# Changing a nanobody against a Nocardia DUF6301 family protein

The target, possibly one domain of the full protein: MENQLRLSADYDGAVRIATLAAGFDWTWYIDKDLQRFCDAAGWTITGSTKRHDALRTDLRIQSRSAKVGFVKRMFDDIYLPVTDPGDESLPWEQRQTALINTFAAVGDRLIDALGPPTRHEPGEDKAEDEALLWDRHRVWIRLEFGWREICLRLASAQWQAIADAEEKYNAGHW

The starting nanobody: QVQLQESGGGLVQPGGSLRLSCAASGTYRLLLEMGWYRQAPGKERELVASISLSGRAKYAESVEGRFTISRDNVKNTLYLQMNSLKPEDTAMYYCRDDYYGSWGQGTQVTVSS

Modelled complex:
């Protein structure tokens, strides 16, 4: 590996969670899935809001949290960073370089574990819109850019269908 | 859609060096596995080197130790540094996006005295 500028990441943790999610028997009913997934991942439910549970993850990064998401009041995704946030003292170009390099490095690890992505969503004008996606049993595993970090999203088919509708609009309008 | 454009080919003496470049543009700015291929007159196109998303390279036996594939994910550019060139390396060289199967137009490398 060259001396590339990167974020601090938990590569093994990202692979472990993605692999766990790929084999998990998702129903997307929160009362059947959430505690069972957390037990398997070694995570804890930390939030008490009725619609937005927060989770404490086991990842070896500064922010050991995940967000549980809903669409139309239905449990439909889990979203978490797998890296520390970028160093805001760096020039913008170096921050972008670190994000891109880290996305590539985590991506290679996920490809080694899960095989080639089922889909590669393009960035519109910026790399941070890009995502690598694996369509597994009742889950889409997504590697995404966050604001200053690289993130995983574990998404239901419903979440992905809404995202696809938005992407089709953006890609087809010139 | 991805457009691939090679450059850097030319005529060189045996033992010389060339650096090929492949610029990628279009919808995908961060390509997955990429490769350099070559085709000599009368022969089938063959893989020369491939490189993963984060830079892990593989080489054909005939070029290992002499050629180096690399990539710049910020510029979305693929490179092939060719050292110790031999007449047998004479071929049209193509850049390829191995995931989507897109090809560049090719750049000619000719090694002769």
């Amino acid at each position: 590996m060259e001396n590339q500028l990167r974020l601090s990441a938990d590569y093994d943790g990202a692979v472990r969670i993605a692999t766990l999610a790929a084999g998990f028997d998702w129903t997307w009913y929160i009362d059947k899935d959430l505690q069972r997934f957390c037990d398997a991942a070694g995570w804890t439910i930390t939030g008490s809001t009725k619609r937005h549970d927060a989770l404490r993850t086991d990842l070896r990064i500064q922010s050991r949290s995940a967000k549980v998401g809903f669409v139309k009041r239905m449990f439909d995704d889990i979203y978490l960073p797998v890296t520390d946030p970028g160093d805001e003292s760096l020039p913008w170009e170096q921050r972008q370089t670190a994000l891109i390099n880290t996305f590539a490095a985590v991506g290679d690890r996920l490809i080694d574990a899960l095989g080639p992505p089922t889909r590669h969503e393009p960035g519109e004008d910026k790399a941070e819109d890009e995502a690598l996606l694996w369509d597994r049993h009742r889950v889409w595993i997504r590697l995404e850019f966050g604001w200053r970090e690289i993130c995983l999203r574990l998404a239901s088919a419903q979440w992905q269908a809404i995202a696809d509708a938005e992407e089709k609009y953006n890609a087809g309008h010139w | 859609q991805v457009q691939l454009q090679e450059s850097g080919g030319g005529l060189v003496q045996p033992g010389g060096s060339l650096r090929l470049s492949c610029a990628a543009s279009g919808t995908y700015r961060l390509l997955l596995e990429m490769g350099w291929y070559r085709q000599a007159p009368g022969k089938e196109r063959e893989l020369v080197a491939s490189i993963s998303l984060s830079g892990r390279a593989k080489y054909a036996e005939s070029v290992e130790g002499r050629f180096t594939i690399s990539r710049d994910n910020v510029k979305n550019t693929l490179y092939l540094q060719m050292n110790s060139l031999k007449p047998e390396d004479t071929a049209m060289y193509y850049c390829r996006d191995d995931y989507y199967g897109s090809w560049g137009q090719g750049t000619q490398v000719t090694v002769s005295s």

The site spanned a target helix bearing Phe103, Asp108 and Asp112, a strand around His120, and nearby loops. The nanobody's CDR2 met the helix, CDR1 lay against His120 and Pro122, and CDR3 reached Pro117. Numbering is sequential along each chain, with no antibody scheme. All structures and binding outcomes here were computed predictions, not measurements.

## Tyr99 to Phe, Tyr100 to Arg

The first mutant changed CDR3, with phenylalanine in place of Tyr99, which had hydrogen-bonded to the backbone of target Pro117, and arginine in place of Tyr100, which had grazed target His120.

It scored above the start and became the running best. Phe99 rested against Pro117 and His120, while Arg100 hydrogen-bonded to His120. Fuller engagement of that histidine probably helped, though neither change was tested alone.

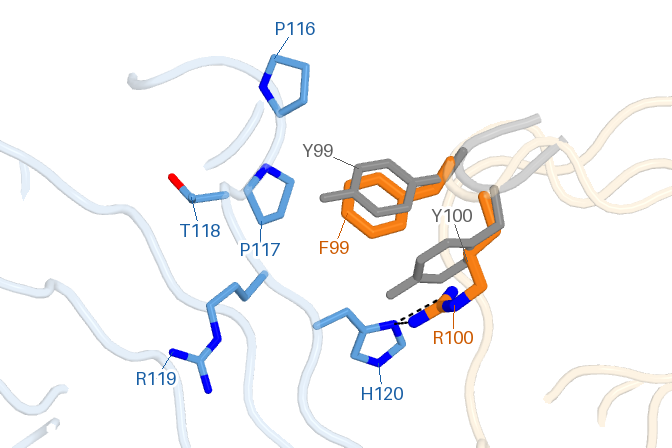
Phe99 and Arg100 near target Pro117 and His120, with old side chains gray, new ones orange and target residues blue. These views use one predicted model apiece and draw its polar contacts as dashes; only those that persist from model to model count as bonds in the text.

## Thr27 to Lys

In CDR1, lysine went in place of Thr27, which had brushed target Pro122 and Gly123. This mutant scored above the running best and replaced it. Lys27 lay against Pro122, its long hydrocarbon stem perhaps suiting the proline ring.

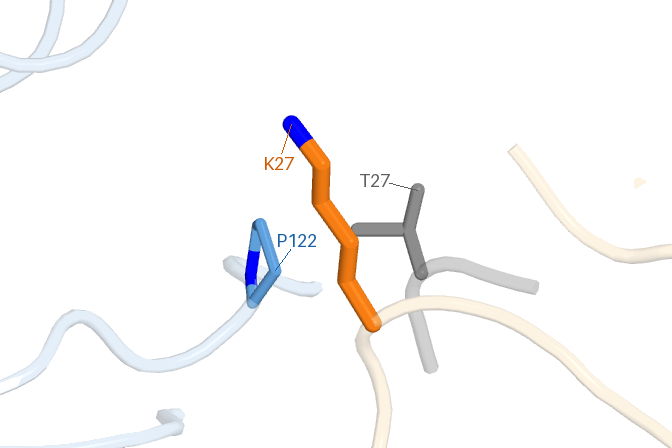
Lysine at 27 beside target Pro122.

## Arg29 to Glu, Ser52 to Asp, Ser54 to Tyr

Glutamate in place of Arg29 came with aspartate in place of Ser52 and tyrosine in place of Ser54. The arginine had contacted target Gln96, Glu130 and Phe145, and both CDR2 serines had hydrogen-bonded to target Asp108.

The mutant scored far below the running best and could not be placed reliably. Added negative charge and bulk plausibly suited this acidic surface poorly.

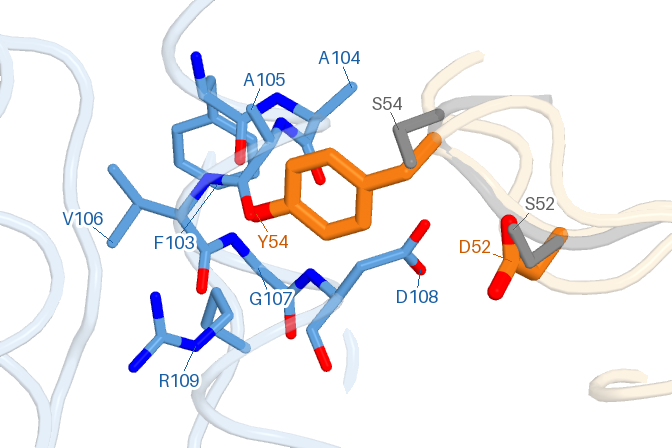
Tyr54 and Asp52, overlaid on the earlier pose, near target Ala104 and Asp108.

## Tyr28 to Phe

Phenylalanine stood in place of CDR1's Tyr28, which had touched target His120, Glu121, Pro122 and Glu130 and hydrogen-bonded to the His120 backbone. It scored about level with the running best and was not kept. The ring contacts survived without the bond, suggesting the hydroxyl was dispensable.

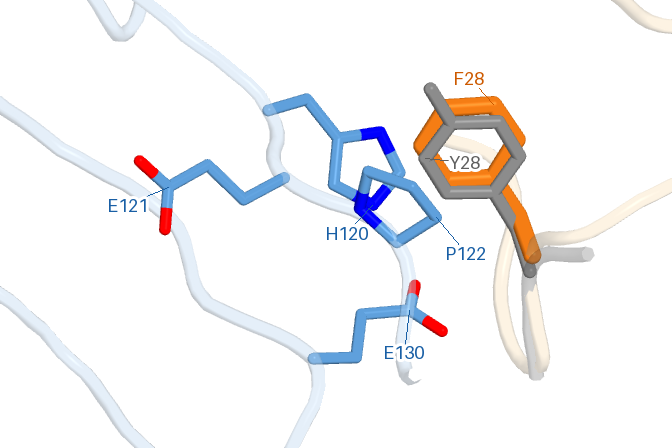
Phenylalanine at 28 among target His120, Glu121, Pro122 and Glu130.

## Ser52 to His

Next came histidine in place of Ser52, a hydrogen-bond partner of target Asp108. The result scored far below the running best, with no dependable binding geometry. The ring may have been too large for the serine's space.

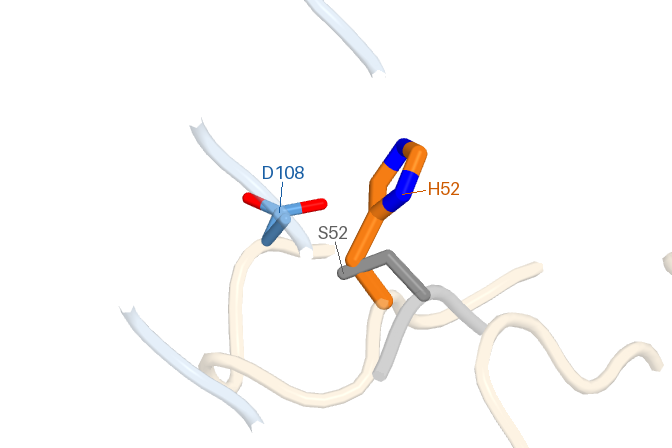
Histidine at 52 with target Asp108.

## Lys27 to Tyr, Tyr28 to His, Phe99 to Gln

This mutant had tyrosine in place of Lys27, histidine in place of Tyr28 and glutamine in place of Phe99. Together, the old residues had covered target Pro117, His120 through Pro122, and Glu130.

It scored far below the running best. His28 retained only Pro122, while Tyr27 and Gln99 merely skimmed the target, so thinner packing was a likely cause.

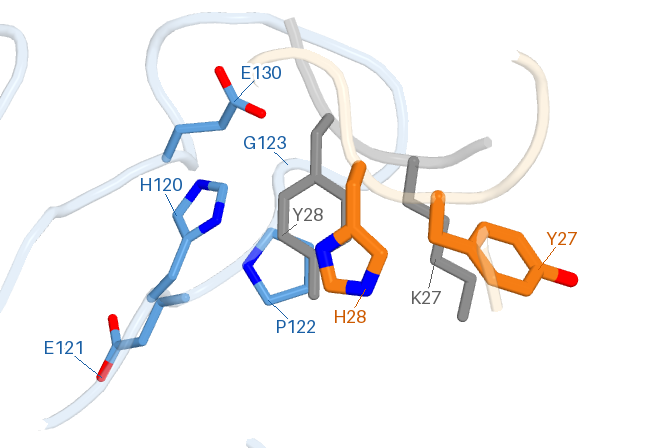
His28 and Tyr27 near target His120 and Pro122.

## Ser52 to Lys

Lysine in place of Ser52 put a positive charge where a hydroxyl had bonded to target Asp108. This scored far below the running best. Lys52 hardly met the aspartate, suggesting that opposite charge could not replace a short, well-placed donor.

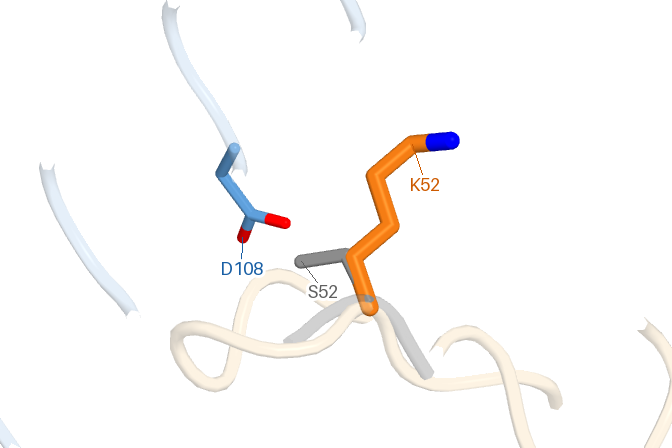
Lysine at 52 with target Asp108.

## Tyr28 to Thr, Ser52 to Tyr, Arg100 to Tyr

Threonine went in place of Tyr28, and tyrosine in place of both Ser52 and Arg100. The serine had hydrogen-bonded to target Asp108, the other two to target His120.

The combination scored far below the running best, and its position on the target was uncertain. Crowding at 52 would fit earlier results, but any of the changes could have contributed.

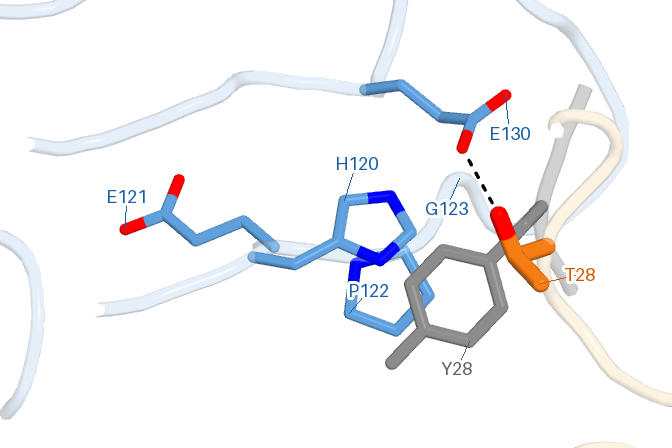
Threonine at 28 with target His120, Pro122 and Glu130.

## Tyr28 to His

Histidine in place of Tyr28 now appeared alone, where the tyrosine had spanned target His120 through Pro122, and Glu130. It scored far below the running best.

His28 kept the backbone hydrogen bond but lost both glutamate contacts, and neighboring CDR1 residues lost contacts too. Given phenylalanine's result, a hydrophobic ring seemed to matter more than the bond.

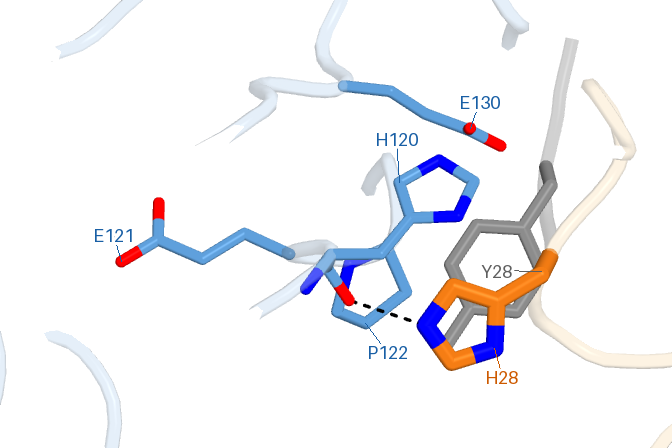
Histidine at 28 among target His120, Glu121, Pro122 and Glu130.

## Leu30 to Tyr, Arg56 to Tyr

Tyrosine went in place of Leu30, which had nestled against target Phe103 and Ala104, and in place of Arg56, which had formed salt bridges with target Asp108 and Asp112.

The pair scored far below the running best. Tyr30 still reached Phe103, but Tyr56 made no lasting contact. The missing salt bridges probably explained part of the drop.

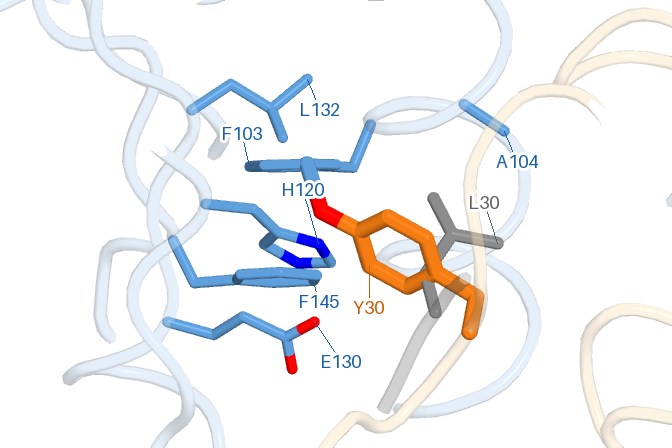
Tyrosine at 30 near target Phe103, His120 and Phe145.

## Tyr28 to Phe, Arg29 to Lys, Phe99 to Tyr

This mutant combined phenylalanine in place of Tyr28, lysine in place of Arg29 and tyrosine in place of Phe99. Both old rings had touched target His120, while the arginine had reached target Gln96, Glu130 and Phe145.

It scored above the running best and was carried forward. Lys29 lay along target Asp125, Lys126 and Ala127, and Tyr99 regained its bond to the target's Pro117 backbone. Since Phe28 alone had been neutral, the gain may have come from either of these or from the combination.

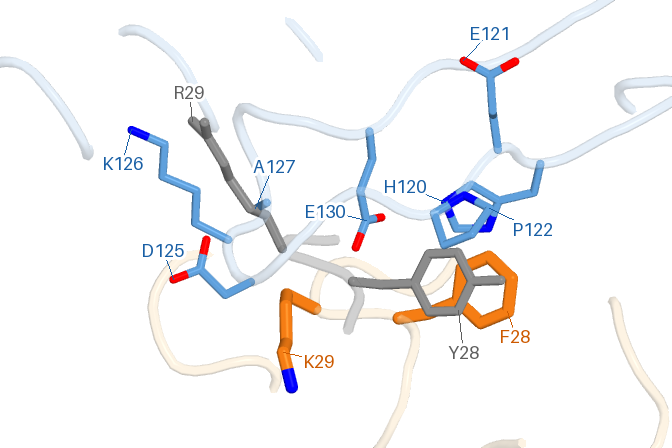
Lys29 and Phe28 near target His120, Pro122 and Asp125 through Ala127.

## Lys29 to Arg, Ser52 to Asn, Ser54 to Lys

Arginine in place of Lys29 accompanied asparagine in place of Ser52 and lysine in place of Ser54. Lys29 had lined target Asp125 through Ala127, and the serines had bonded to target Asp108.

Scoring far below the running best, the mutant found no convincing placement. Earlier running bests had tolerated Arg29, which made the serine changes the likelier cause.

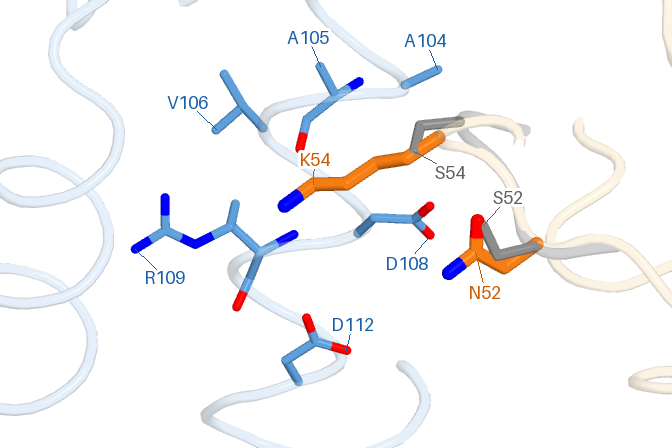
Lys54 and Asn52, overlaid on the earlier pose, near target Ala105 and Asp108.

## Leu30 to Phe, Leu32 to Val, Arg100 to Asn

Phenylalanine went in place of Leu30, valine in place of Leu32 and asparagine in place of Arg100. The leucines had touched target Phe103, Pro117 and Leu132, and the arginine target His120.

This scored below the running best. Phe30 added contacts, including target Ile100 and Phe145, but Val32 scarcely reached the surface and Asn100 had no steady partner. Those losses may have outweighed any gain.

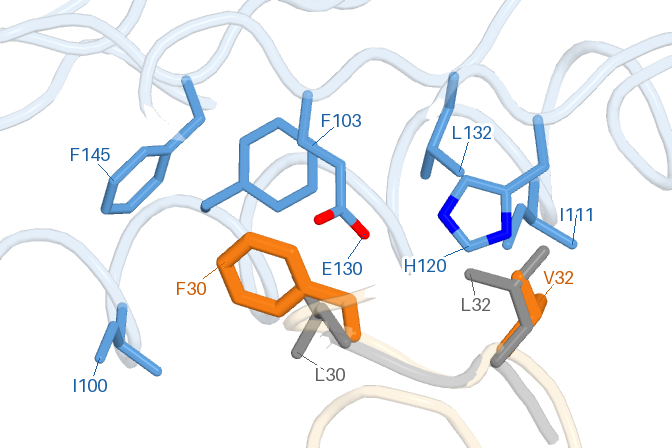
Phe30 and Val32 near target Phe103, Leu132 and Phe145.

## Arg56 to Asp

Aspartate in place of Arg56 reversed the CDR2 charge that had paired with target Asp108 and Asp112. The mutant scored below the running best. The salt bridges vanished, and Asp56 sat close to Asp108, where the two probably repelled each other.

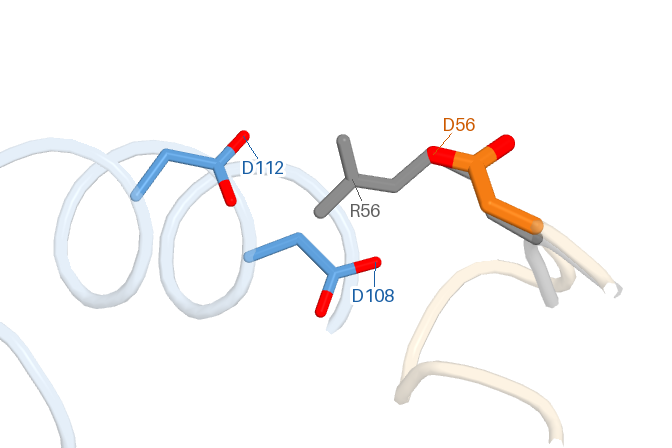
Aspartate at 56 with target Asp108 and Asp112.

## Ser52 to Arg, Leu53 to Val, Arg100 to Gly

Arginine stood in place of Ser52, valine in place of Leu53 and glycine in place of Arg100. The old CDR2 pair had contacted target Ala104, Gly107 and Asp108, and Arg100 had held target His120.

The mutant scored far below the running best, even though Arg52 formed salt bridges with target Asp108 and Asp112. Val53 kept only Ala104 and Gly100 lost His120, so the new bridges apparently could not compensate.

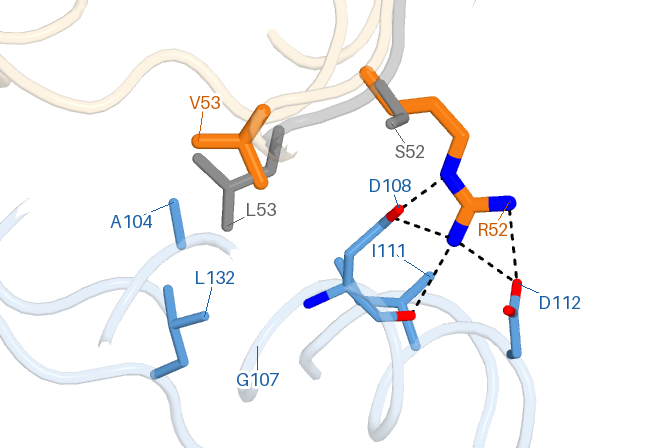
Val53 and Arg52 near target Ala104, Asp108 and Asp112.

## The resulting design

The best design overall: QVQLQESGGGLVQPGGSLRLSCAASGKFKLLLEMGWYRQAPGKERELVASISLSGRAKYAESVEGRFTISRDNVKNTLYLQMNSLKPEDTAMYYCRDDYRGSWGQGTQVTVSS

It carried lysine in place of Thr27, phenylalanine in place of Tyr28, lysine in place of Arg29 and arginine in place of Tyr100, with Tyr99 restored. It scored far above the start, and its interface was predicted with confidence.

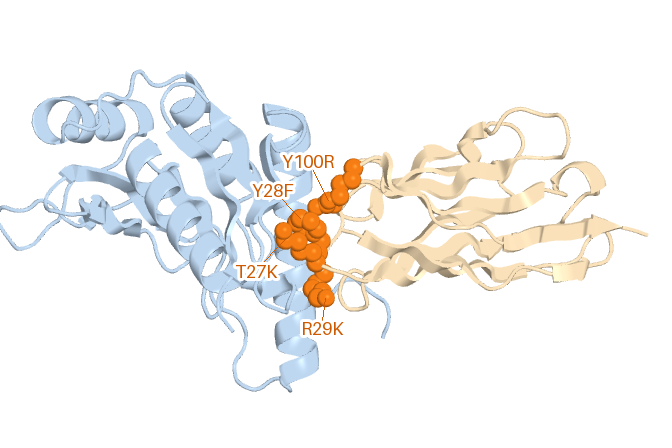
The final complex, with the target pale blue, the nanobody pale orange and changed side chains as orange spheres.

## What this target wants

At the target's acidic helix, the predictions favored the original CDR2: small hydroxyls at 52 and 54 bonding to Asp108, leucine at 53, and arginine at 56 bridging to Asp108 and Asp112. Every mutant that replaced Ser52 scored far below the running best, although positions 53 and 54 were never changed without it.

Around target His120 and its neighboring prolines, they favored lysine at binder position 27 and phenylalanine or tyrosine at 28. Support for the binder's Lys29, Leu30, Leu32, Arg100 and an aromatic ring at 99 was less direct, coming from combined changes.

For predicted binding, the clearest things to avoid were a larger side chain at 52, histidine at 28 and a negative charge at 56.